# Mutating a minibinder against an Evansella DUF4871 protein

The binder covers a stretch of β-strands and neighbouring loops on a DUF4871 domain-containing protein from Evansella. This surface mixes methionine, proline, histidine and phenylalanine with charged and amide side chains.

Target sequence: MWFKNKIGVEEMKVRPILFITAILFLSGCADESDAQIDEFELSPSFAVSETDEREMVGVEGSVGLLFGDFAAGEPSKQMWHFWGDDLQNKLLTVKAFHQETDTEINPFVREEEHRLSGPNNGADYHLPSLLKLTEPGIWKMDIYLNEEYYDSIVVDVIE

The 86-residue minibinder meets it mainly through its first helix and fourth strand.

Starting sequence: MDFKKYELEEDVYYKQDDKYVYIKINDKLYEAEKLNDMNIVTDETLKYLIQYLNVVEDNGYDELNGDIVTHTDKDGKEYKFKIKEV

A model of the two together, with the target as the first chain:
């Protein structure tokens, strides 16, 4: 029987291999390849439902835009969809980051409070919106509900 | 009783009675049947309906037959509508 970590005893804890694994986490071998690509990896599409094959872009079971397509500098009418508990009437705010230029904008065209409404399209909550992303290329939209980070959607904005 | 221009959007007109909100966008007519509150809708609820229908009209939602939507206002009160393109 082997506990490689001394003192481990603590080992007792442990799978000292788990402890070594923790150190490997710190070495960043897996993390290094991860950092840049994961943040700006394009969000997948998923069907609205089994009987509605229109596609949302986002994070299935969390947040989606119907249809999530954007052209640079052009207002796009988008329907937000959210899944979760107790999100009614929460204030939606978004920070959109352009990968290439590090530009941050608020993509909402209308300067008003954007609050979630009830169910739509199989989602627990929805919100109609007008969004604009100003440059072509990849944008990450960080989504906040009542000022708390909720999720992100990454899109590719065409010319 | 007569359509009024909705000043915050182009080519949007509306009217209502105790059963329906009627919204006309780019020559398409929509009826939002009031399901749980027959009062004249607030400006907030009217804005929601028009913004909702603007997205629907632009994206070609063909599944409006019997579509029920719920607006939740700033106070958390829910208003339910059954929407139909006429």
């Amino acid at each position: 029987m082997w506990f490689k970590n001394k003192i481990g005893v603590e080992e007792m804890k442990v799978r000292p291999i788990l402890f070594i694994t923790a150190i490997l986490f710190l070495s960043g071998c897996a993390d290094e390849s991860d950092a840049q690509i994961d943040e700006f990896e394009l969000s997948p599409s998923f069907a609205v439902s089994e009987t509605d094959e229109r596609e949302m872009v986002g994070v299935e079971g969390s947040v989606g835009l119907l249809f999530g397509d954007f052209a640079a500098g052009e207002p796009s009418k988008q329907m937000w969809h959210f899944w979760g508990d107790d999100l009614q009437n929460k204030l939606l705010t978004v920070k959109a980051f352009h990968q290439e230029t590090d530009t941050e904008i608020n993509p909402f065209v209308r300067e008003e409070e954007h609050r979630l409404s009830g169910p739509n399209n199989g989602a627990d909550y929805h919100l109609p919106s007008l969004l604009k992303l100003t440059e072509p290329g990849i944008w990450k939209m960080d989504i906040y509900l009542n000022e708390e980070y909720y999720d992100s959607i990454v899109v590719d904005v065409i010319e | 009783m007569d359509f009024k221009k909705y000043e915050l959007e182009e080519d949007v007109y509306y009217k209502q009675d105790d059963k329906y909100v009627y919204i006309k966008i780019n020559d398409k007519l929509y009826e939002a049947e009031k399901l749980n509150d027959m009062n004249i809708v607030t400006d907030e609820t009217l804005k929601y309906l028009i913004q909702y229908l603007n997205v629907v009209e632009d994206n070609g939602y063909d599944e409006l037959n019997g579509d029920i939507v719920t607006h939740t206002d700033k106070d958390g009160k829910e208003y339910k509508f059954k929407i139909k393109e006429v």

All structures and binding outcomes here are computed, with nothing measured in an experiment. Each design is made from the best so far, called the working design, and compared with it. Target residues are labelled as such; all others belong to the binder.

## Y61->M + G76->T

Does Y61->M + G76->T do anything to binding? Not really: predicted binding is about the same, so the starting sequence stays. Loop residue Y61 has no steady partner, whereas M61 rests against target R54 and F67. Position 76, in the fifth strand, only grazes target N89 either way. A new contact need not bring a gain.

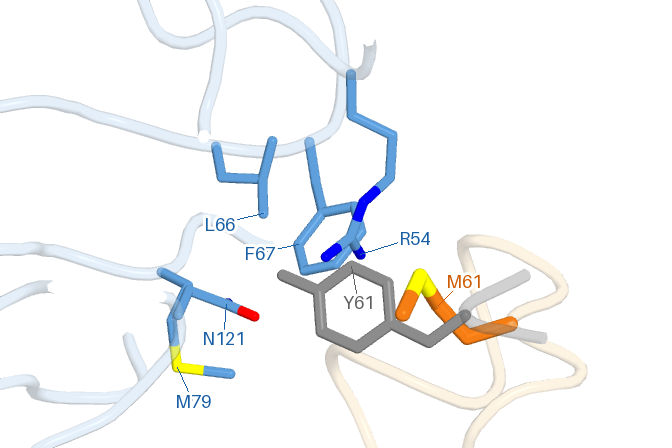
Y61->M, with the old side chain gray, the new one orange, and target residues including R54 and F67 blue. Each close-up shows one of several predicted models, with close polar atoms joined by dashes; the text counts only contacts that most of the models share.

## D73->N + E78->D

Does D73->N + E78->D deserve priority among binders to make? Yes, predicted binding rises, and both mutations enter the working design. In the fourth strand, position 73 trades a backbone hydrogen bond to target N89 for a glancing contact. In the fifth, D78 brushes target Q88, where E78 had no steady partner. These contacts do not explain the gain, and neither mutation can be credited alone.

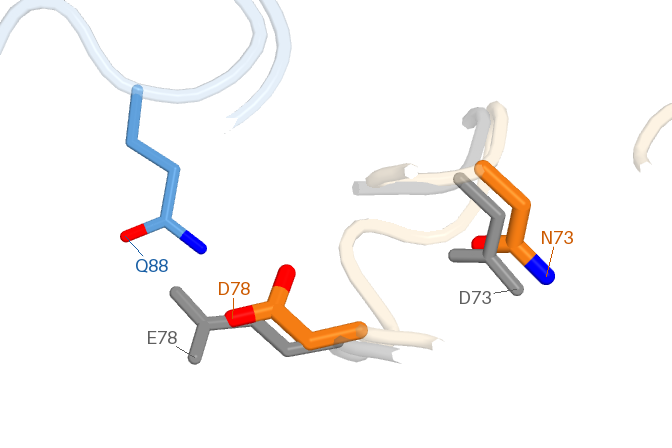
D73->N + E78->D, shown with target Q88.

## K47->H + V55->L

Does the K47->H + V55->L design bind more tightly or more loosely? Far more loosely, by prediction, so it is dropped. Both positions lie in the first helix. H47 replaces the salt bridge to target E112 with a hydrogen bond and close contact. L55 keeps valine's neighbours, target K77, Q78, M79 and P128, and also reaches target F67. Lost charge pairing, crowding at 55, or both could be responsible.

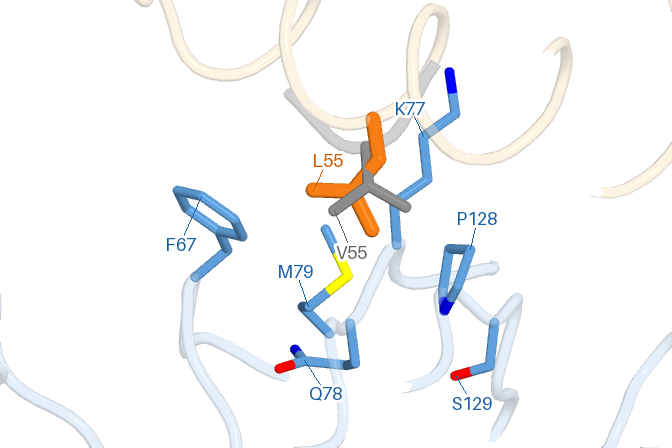
V55->L among target F67, K77, Q78, M79 and P128.

## Y48->L

Would Y48->L make a stronger or weaker binder? A weaker one is predicted, and tyrosine stays. From the helix, Y48 hydrogen-bonds to target H126 and lies against target H126 and P128. Leucine only skims target L127 and P128, suggesting that this site needs the ring's reach, its hydroxyl, or both.

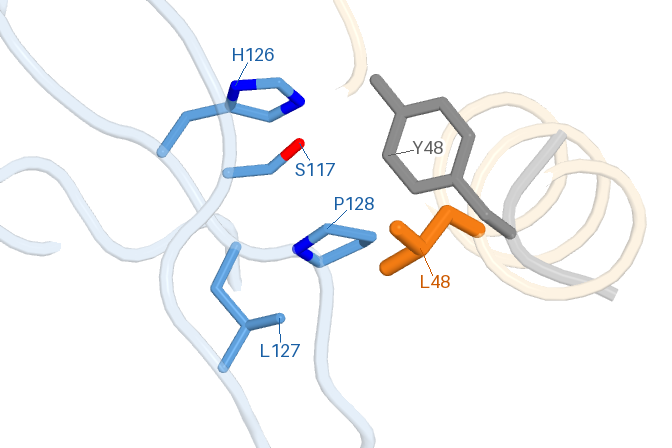
Y48->L beside target H126, L127 and P128.

## N54->S + I83->L

Does N54->S + I83->L gain or lose affinity? It gains predicted affinity, and both mutations are kept. Helix residue N54 leans on target K77, while the smaller serine hydrogen-bonds to it. Position 83, in the fifth strand, has no steady target contact before or after. Elsewhere, Y52 meets target N120, Y61 meets target F67, and the G76 backbone bonds to target Q88. Serine's bond is a plausible cause, but an indirect effect of L83 cannot be excluded.

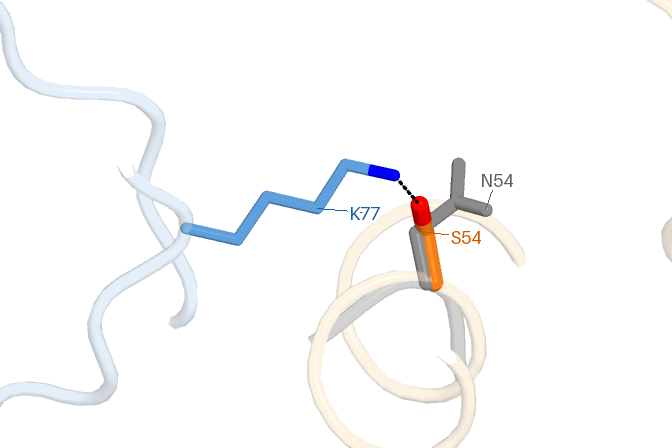
N54->S next to target K77.

## K47->T

Does K47->T impair binding? Yes, predicted binding suffers greatly, so lysine stays. The short threonine scarcely reaches target R110 and E112, and the salt bridge to the latter disappears. Q51, T72 and K74 lose contacts too. Together with the earlier histidine design, this suggests that position 47 needs a long, positively charged side chain.

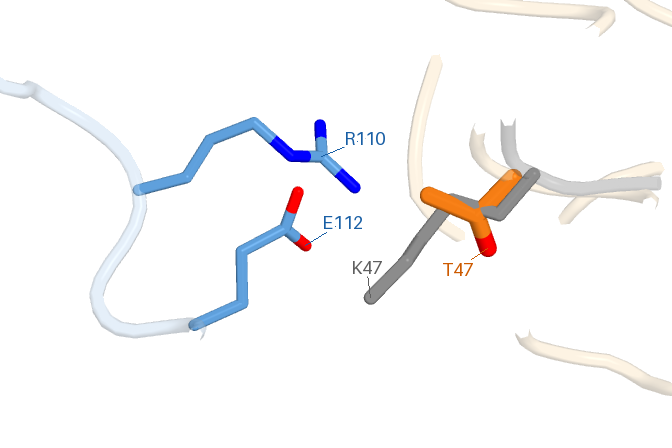
K47->T with target R110 and E112.

## Y61->D

Does Y61->D make any difference to binding? Hardly any is predicted, and the working design stands. Tyrosine's contacts with target L66 and F67 give way to a salt bridge with target R54. Since methionine was also tolerated, this loop position appears to accept quite different chemistries.

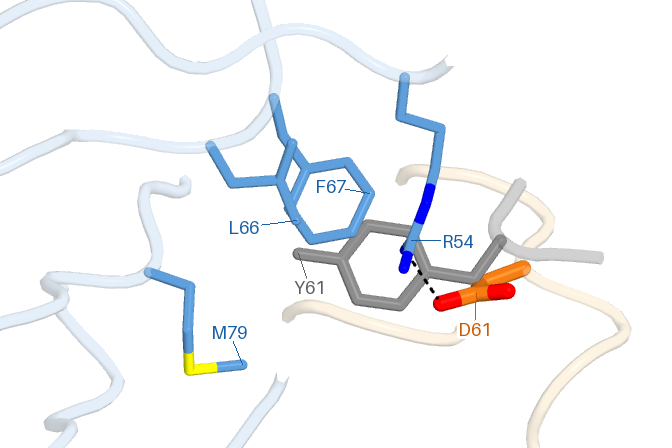
Y61->D near target R54, L66 and F67.

## S54->W

Should S54->W be a priority for making? No, predicted binding falls sharply, and serine is retained. Tryptophan spreads across target K77, R110 and L130, but gives up the hydrogen bond to target K77, while Q51 loses touch with target R110. The large ring may disturb the polar contacts along this side of the helix.

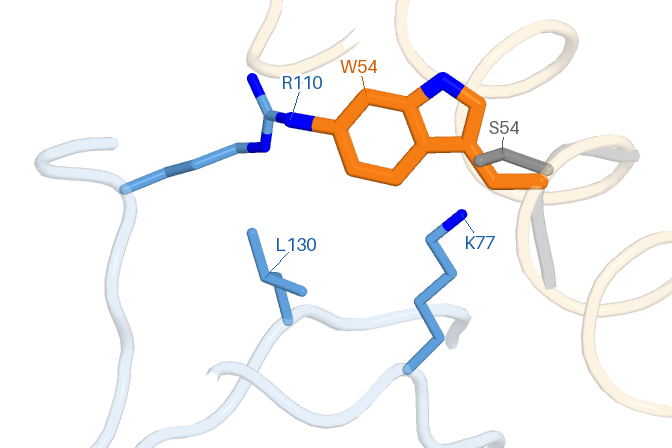
S54->W alongside target K77, R110 and L130.

## Q51->D + Y52->F

Is the hold tighter or looser with Q51->D + Y52->F? Much looser in the prediction, so neither is kept. Helix residue Q51 hydrogen-bonds to target E112. Aspartate instead forms a salt bridge with target R110, but puts its negative charge near target E112, where repulsion is likely. F52 stays against target M79, N120 and H126 while losing the hydrogen bond to target N120 and contact with target P128. This design alone cannot separate the two effects.

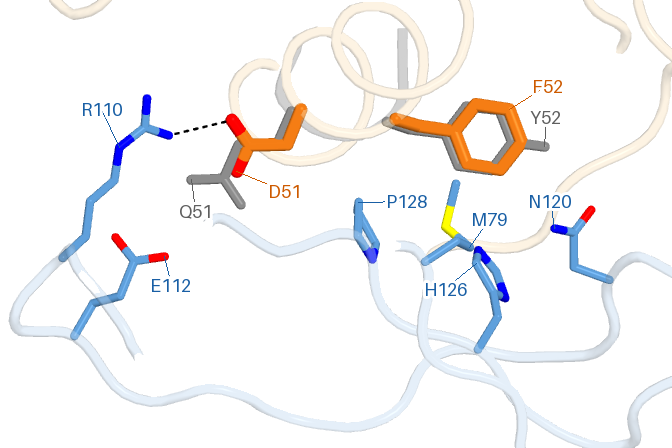
Q51->D + Y52->F with target M79, R110, E112, N120, H126 and P128.

## V55->L + D58->E

Would you call the V55->L + D58->E design stronger or weaker? Much weaker, as computed, and it is set aside. L55 loses valine's contact with target P128. Further along the helix, E58 adds a salt bridge to target K77, which D58 simply touched, but S54 loses its hydrogen bond to that lysine. Either larger side chain might shift how the helix sits.

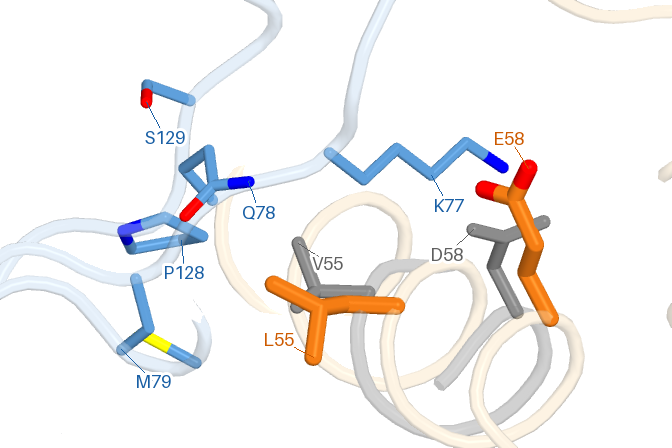
V55->L + D58->E beside target K77, Q78, M79 and P128.

## Y52->N + V55->R

Is affinity gained or lost with Y52->N + V55->R? A large loss is predicted, and the pair is discarded. The binder cannot be placed reliably, so its new contacts are unknown. Y52 and V55 both cover target M79 and P128, and polar or charged replacements plausibly suit that nonpolar patch poorly.

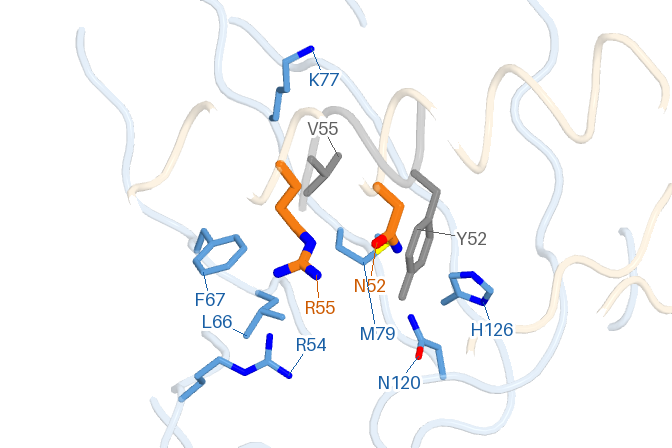
Y52->N + V55->R, with target residues including K77, M79, N120 and H126.

## N59->Q

Does N59->Q harm binding? No, it improves predicted binding and joins the working design. Helix residue N59 lies against target F67 and hydrogen-bonds to the backbone of target K77. Glutamine preserves both interactions and also bonds to the backbone of target L66, probably because its extra methylene lets the amide span the gap. Meanwhile, E9 gains contact with target L130, and E10 forms a salt bridge with target K77.

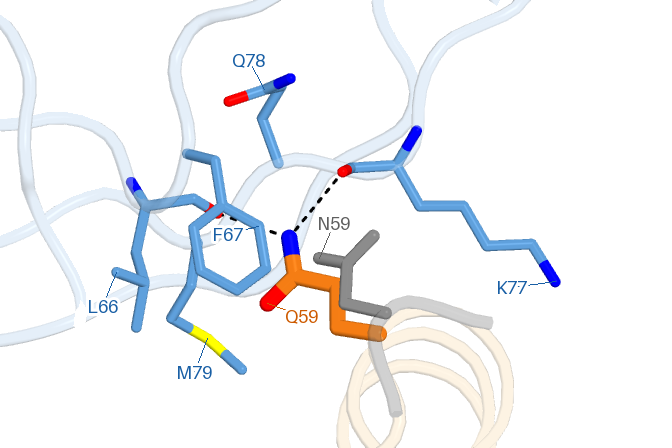
N59->Q near target L66, F67 and K77.

## Y52->R

Does Y52->R affect binding at all? Yes, it greatly weakens predicted binding, so tyrosine remains. Arginine hydrogen-bonds to target N120 and H126 and touches target P128, but no longer covers target M79. The recent E9 and E10 contacts vanish as well. Hydrogen bonds apparently cannot replace the ring's broad nonpolar face.

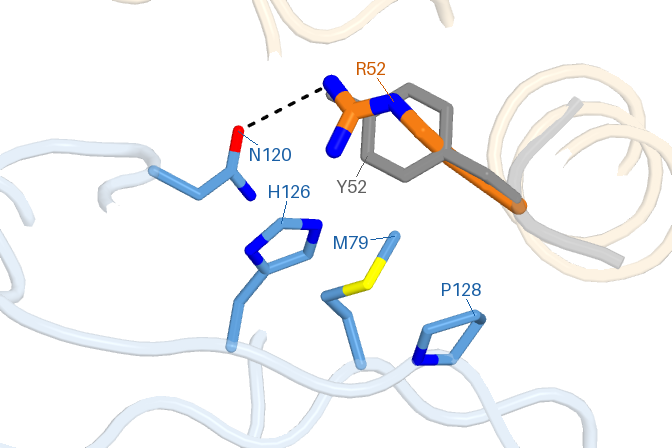
Y52->R among target M79, N120, H126 and P128.

## D58->E + Q59->E

Is D58->E + Q59->E worth prioritizing? No, computed binding drops steeply, and neither mutation is adopted. E58 again forms a salt bridge with target K77. E59 still touches target F67 but loses the bonds to the backbone of target L66 and K77. Unlike glutamine, charged glutamate cannot donate a side-chain hydrogen bond, which may explain the loss, although E58 could contribute.

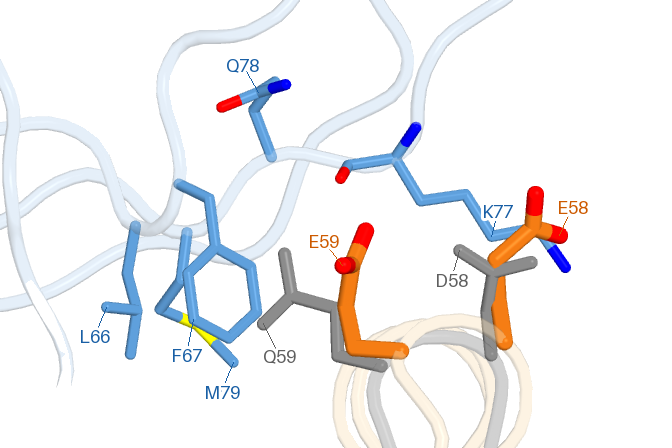
D58->E + Q59->E with target L66, F67 and K77.

## V55->M + K74->T

Does V55->M + K74->T tighten or loosen binding? It loosens modelled binding greatly and is not carried forward. M55 retains valine's contacts with target K77, M79 and P128 and adds target Q78. Loop position 74 loses its backbone hydrogen bond to target N89 and merely grazes target E113 and R115. Excess bulk at 55 is again a suspect, but so is the altered loop.

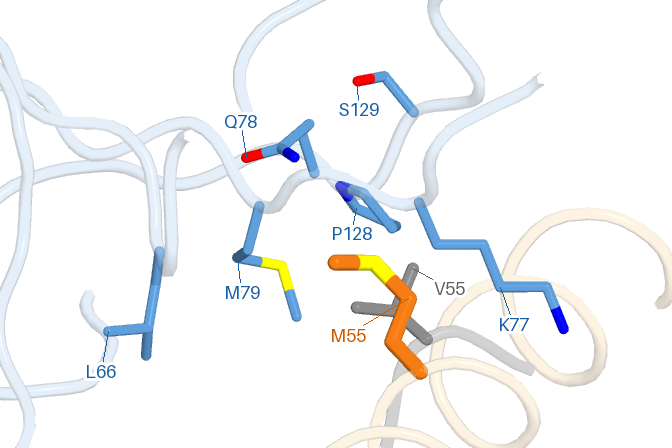
V55->M beside target K77, Q78, M79 and P128.

## D75->K

Would D75->K give a stronger or weaker binder? Neither: predicted binding is comparable, and aspartate stays. Both residues make only faint contact with target N89, so this loop position probably lies too far out for the charge reversal to matter.

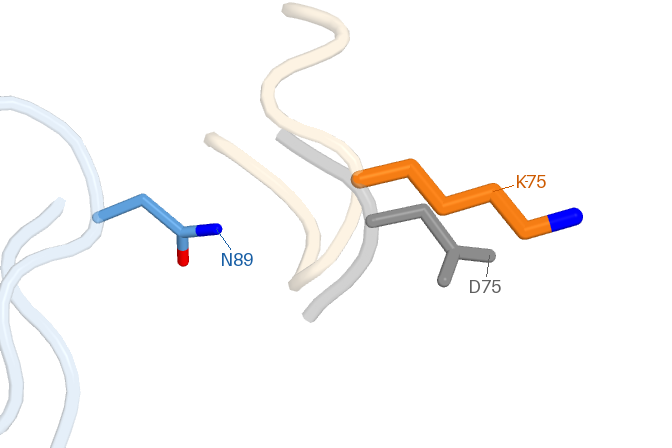
D75->K near target N89.

## Y52->F

Does Y52->F gain or lose affinity? Neither: predicted affinity is about the same, and the working design keeps tyrosine. Phenylalanine loses the hydrogen bond to target N120 but still covers target M79, N120 and H126, adding target P128. The ring therefore seems to matter more than the hydroxyl. This also points to Q51->D as the main liability in the earlier pair, although that design lacked Q59.

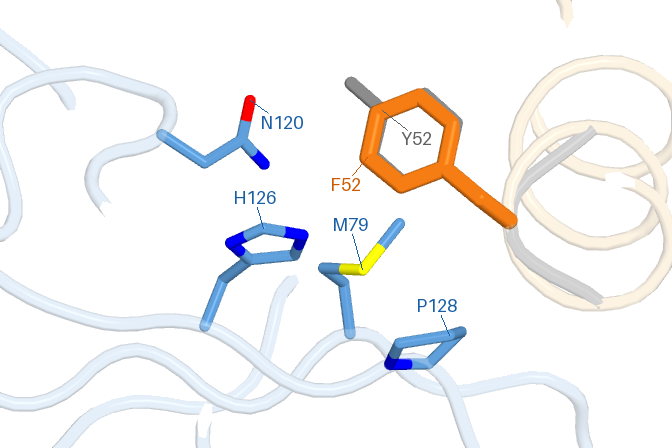
Y52->F among target M79, N120, H126 and P128.

## N54->S + N59->Q + D73->N + E78->D + I83->L

The best design overall carries these five mutations and is predicted to bind far better than the start, with a confidently modelled interface.

Final sequence: MDFKKYELEEDVYYKQDDKYVYIKINDKLYEAEKLNDMNIVTDETLKYLIQYLSVVEDQGYDELNGDIVTHTNKDGKDYKFKLKEV

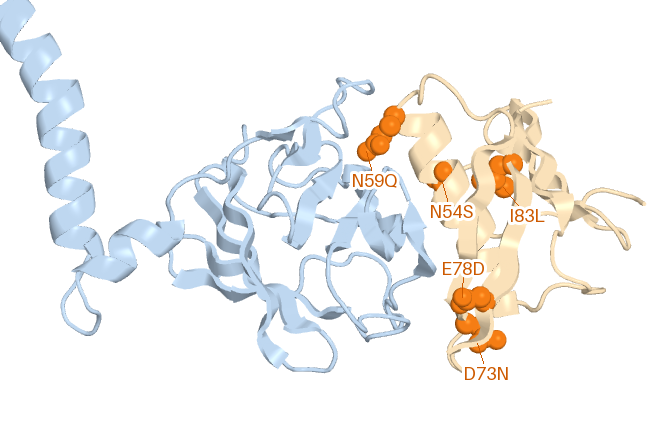
The whole final complex, with the target pale blue, the binder pale orange, and side chains that differ from the start as orange spheres.

## What this target wants from a binder

The predictions favor a helix that covers target M79, H126 and P128 with tyrosine at 48, an aromatic ring at 52 and compact valine at 55. Around that core, they favor lysine at 47 and neutral glutamine at 51 facing target E112, small serine at 54 bonding to target K77, and glutamine at 59 reaching the target backbone.

In the final model, the fourth strand and adjoining loop add backbone hydrogen bonds to target G118, S117 and N89, including one from N73, while D78 bonds to target Q88. E9 and E10 pair with target R110 and K77, respectively. Loop positions 61 and 75 tolerate the replacements tried.

The predictions argue against removing the positive charge at 47, losing the ring at 48 or 52, or putting a bulky residue at 54. They also disfavor larger residues at 55, acids at 51 or 59, and glutamate at 58, though these appear only in paired mutations.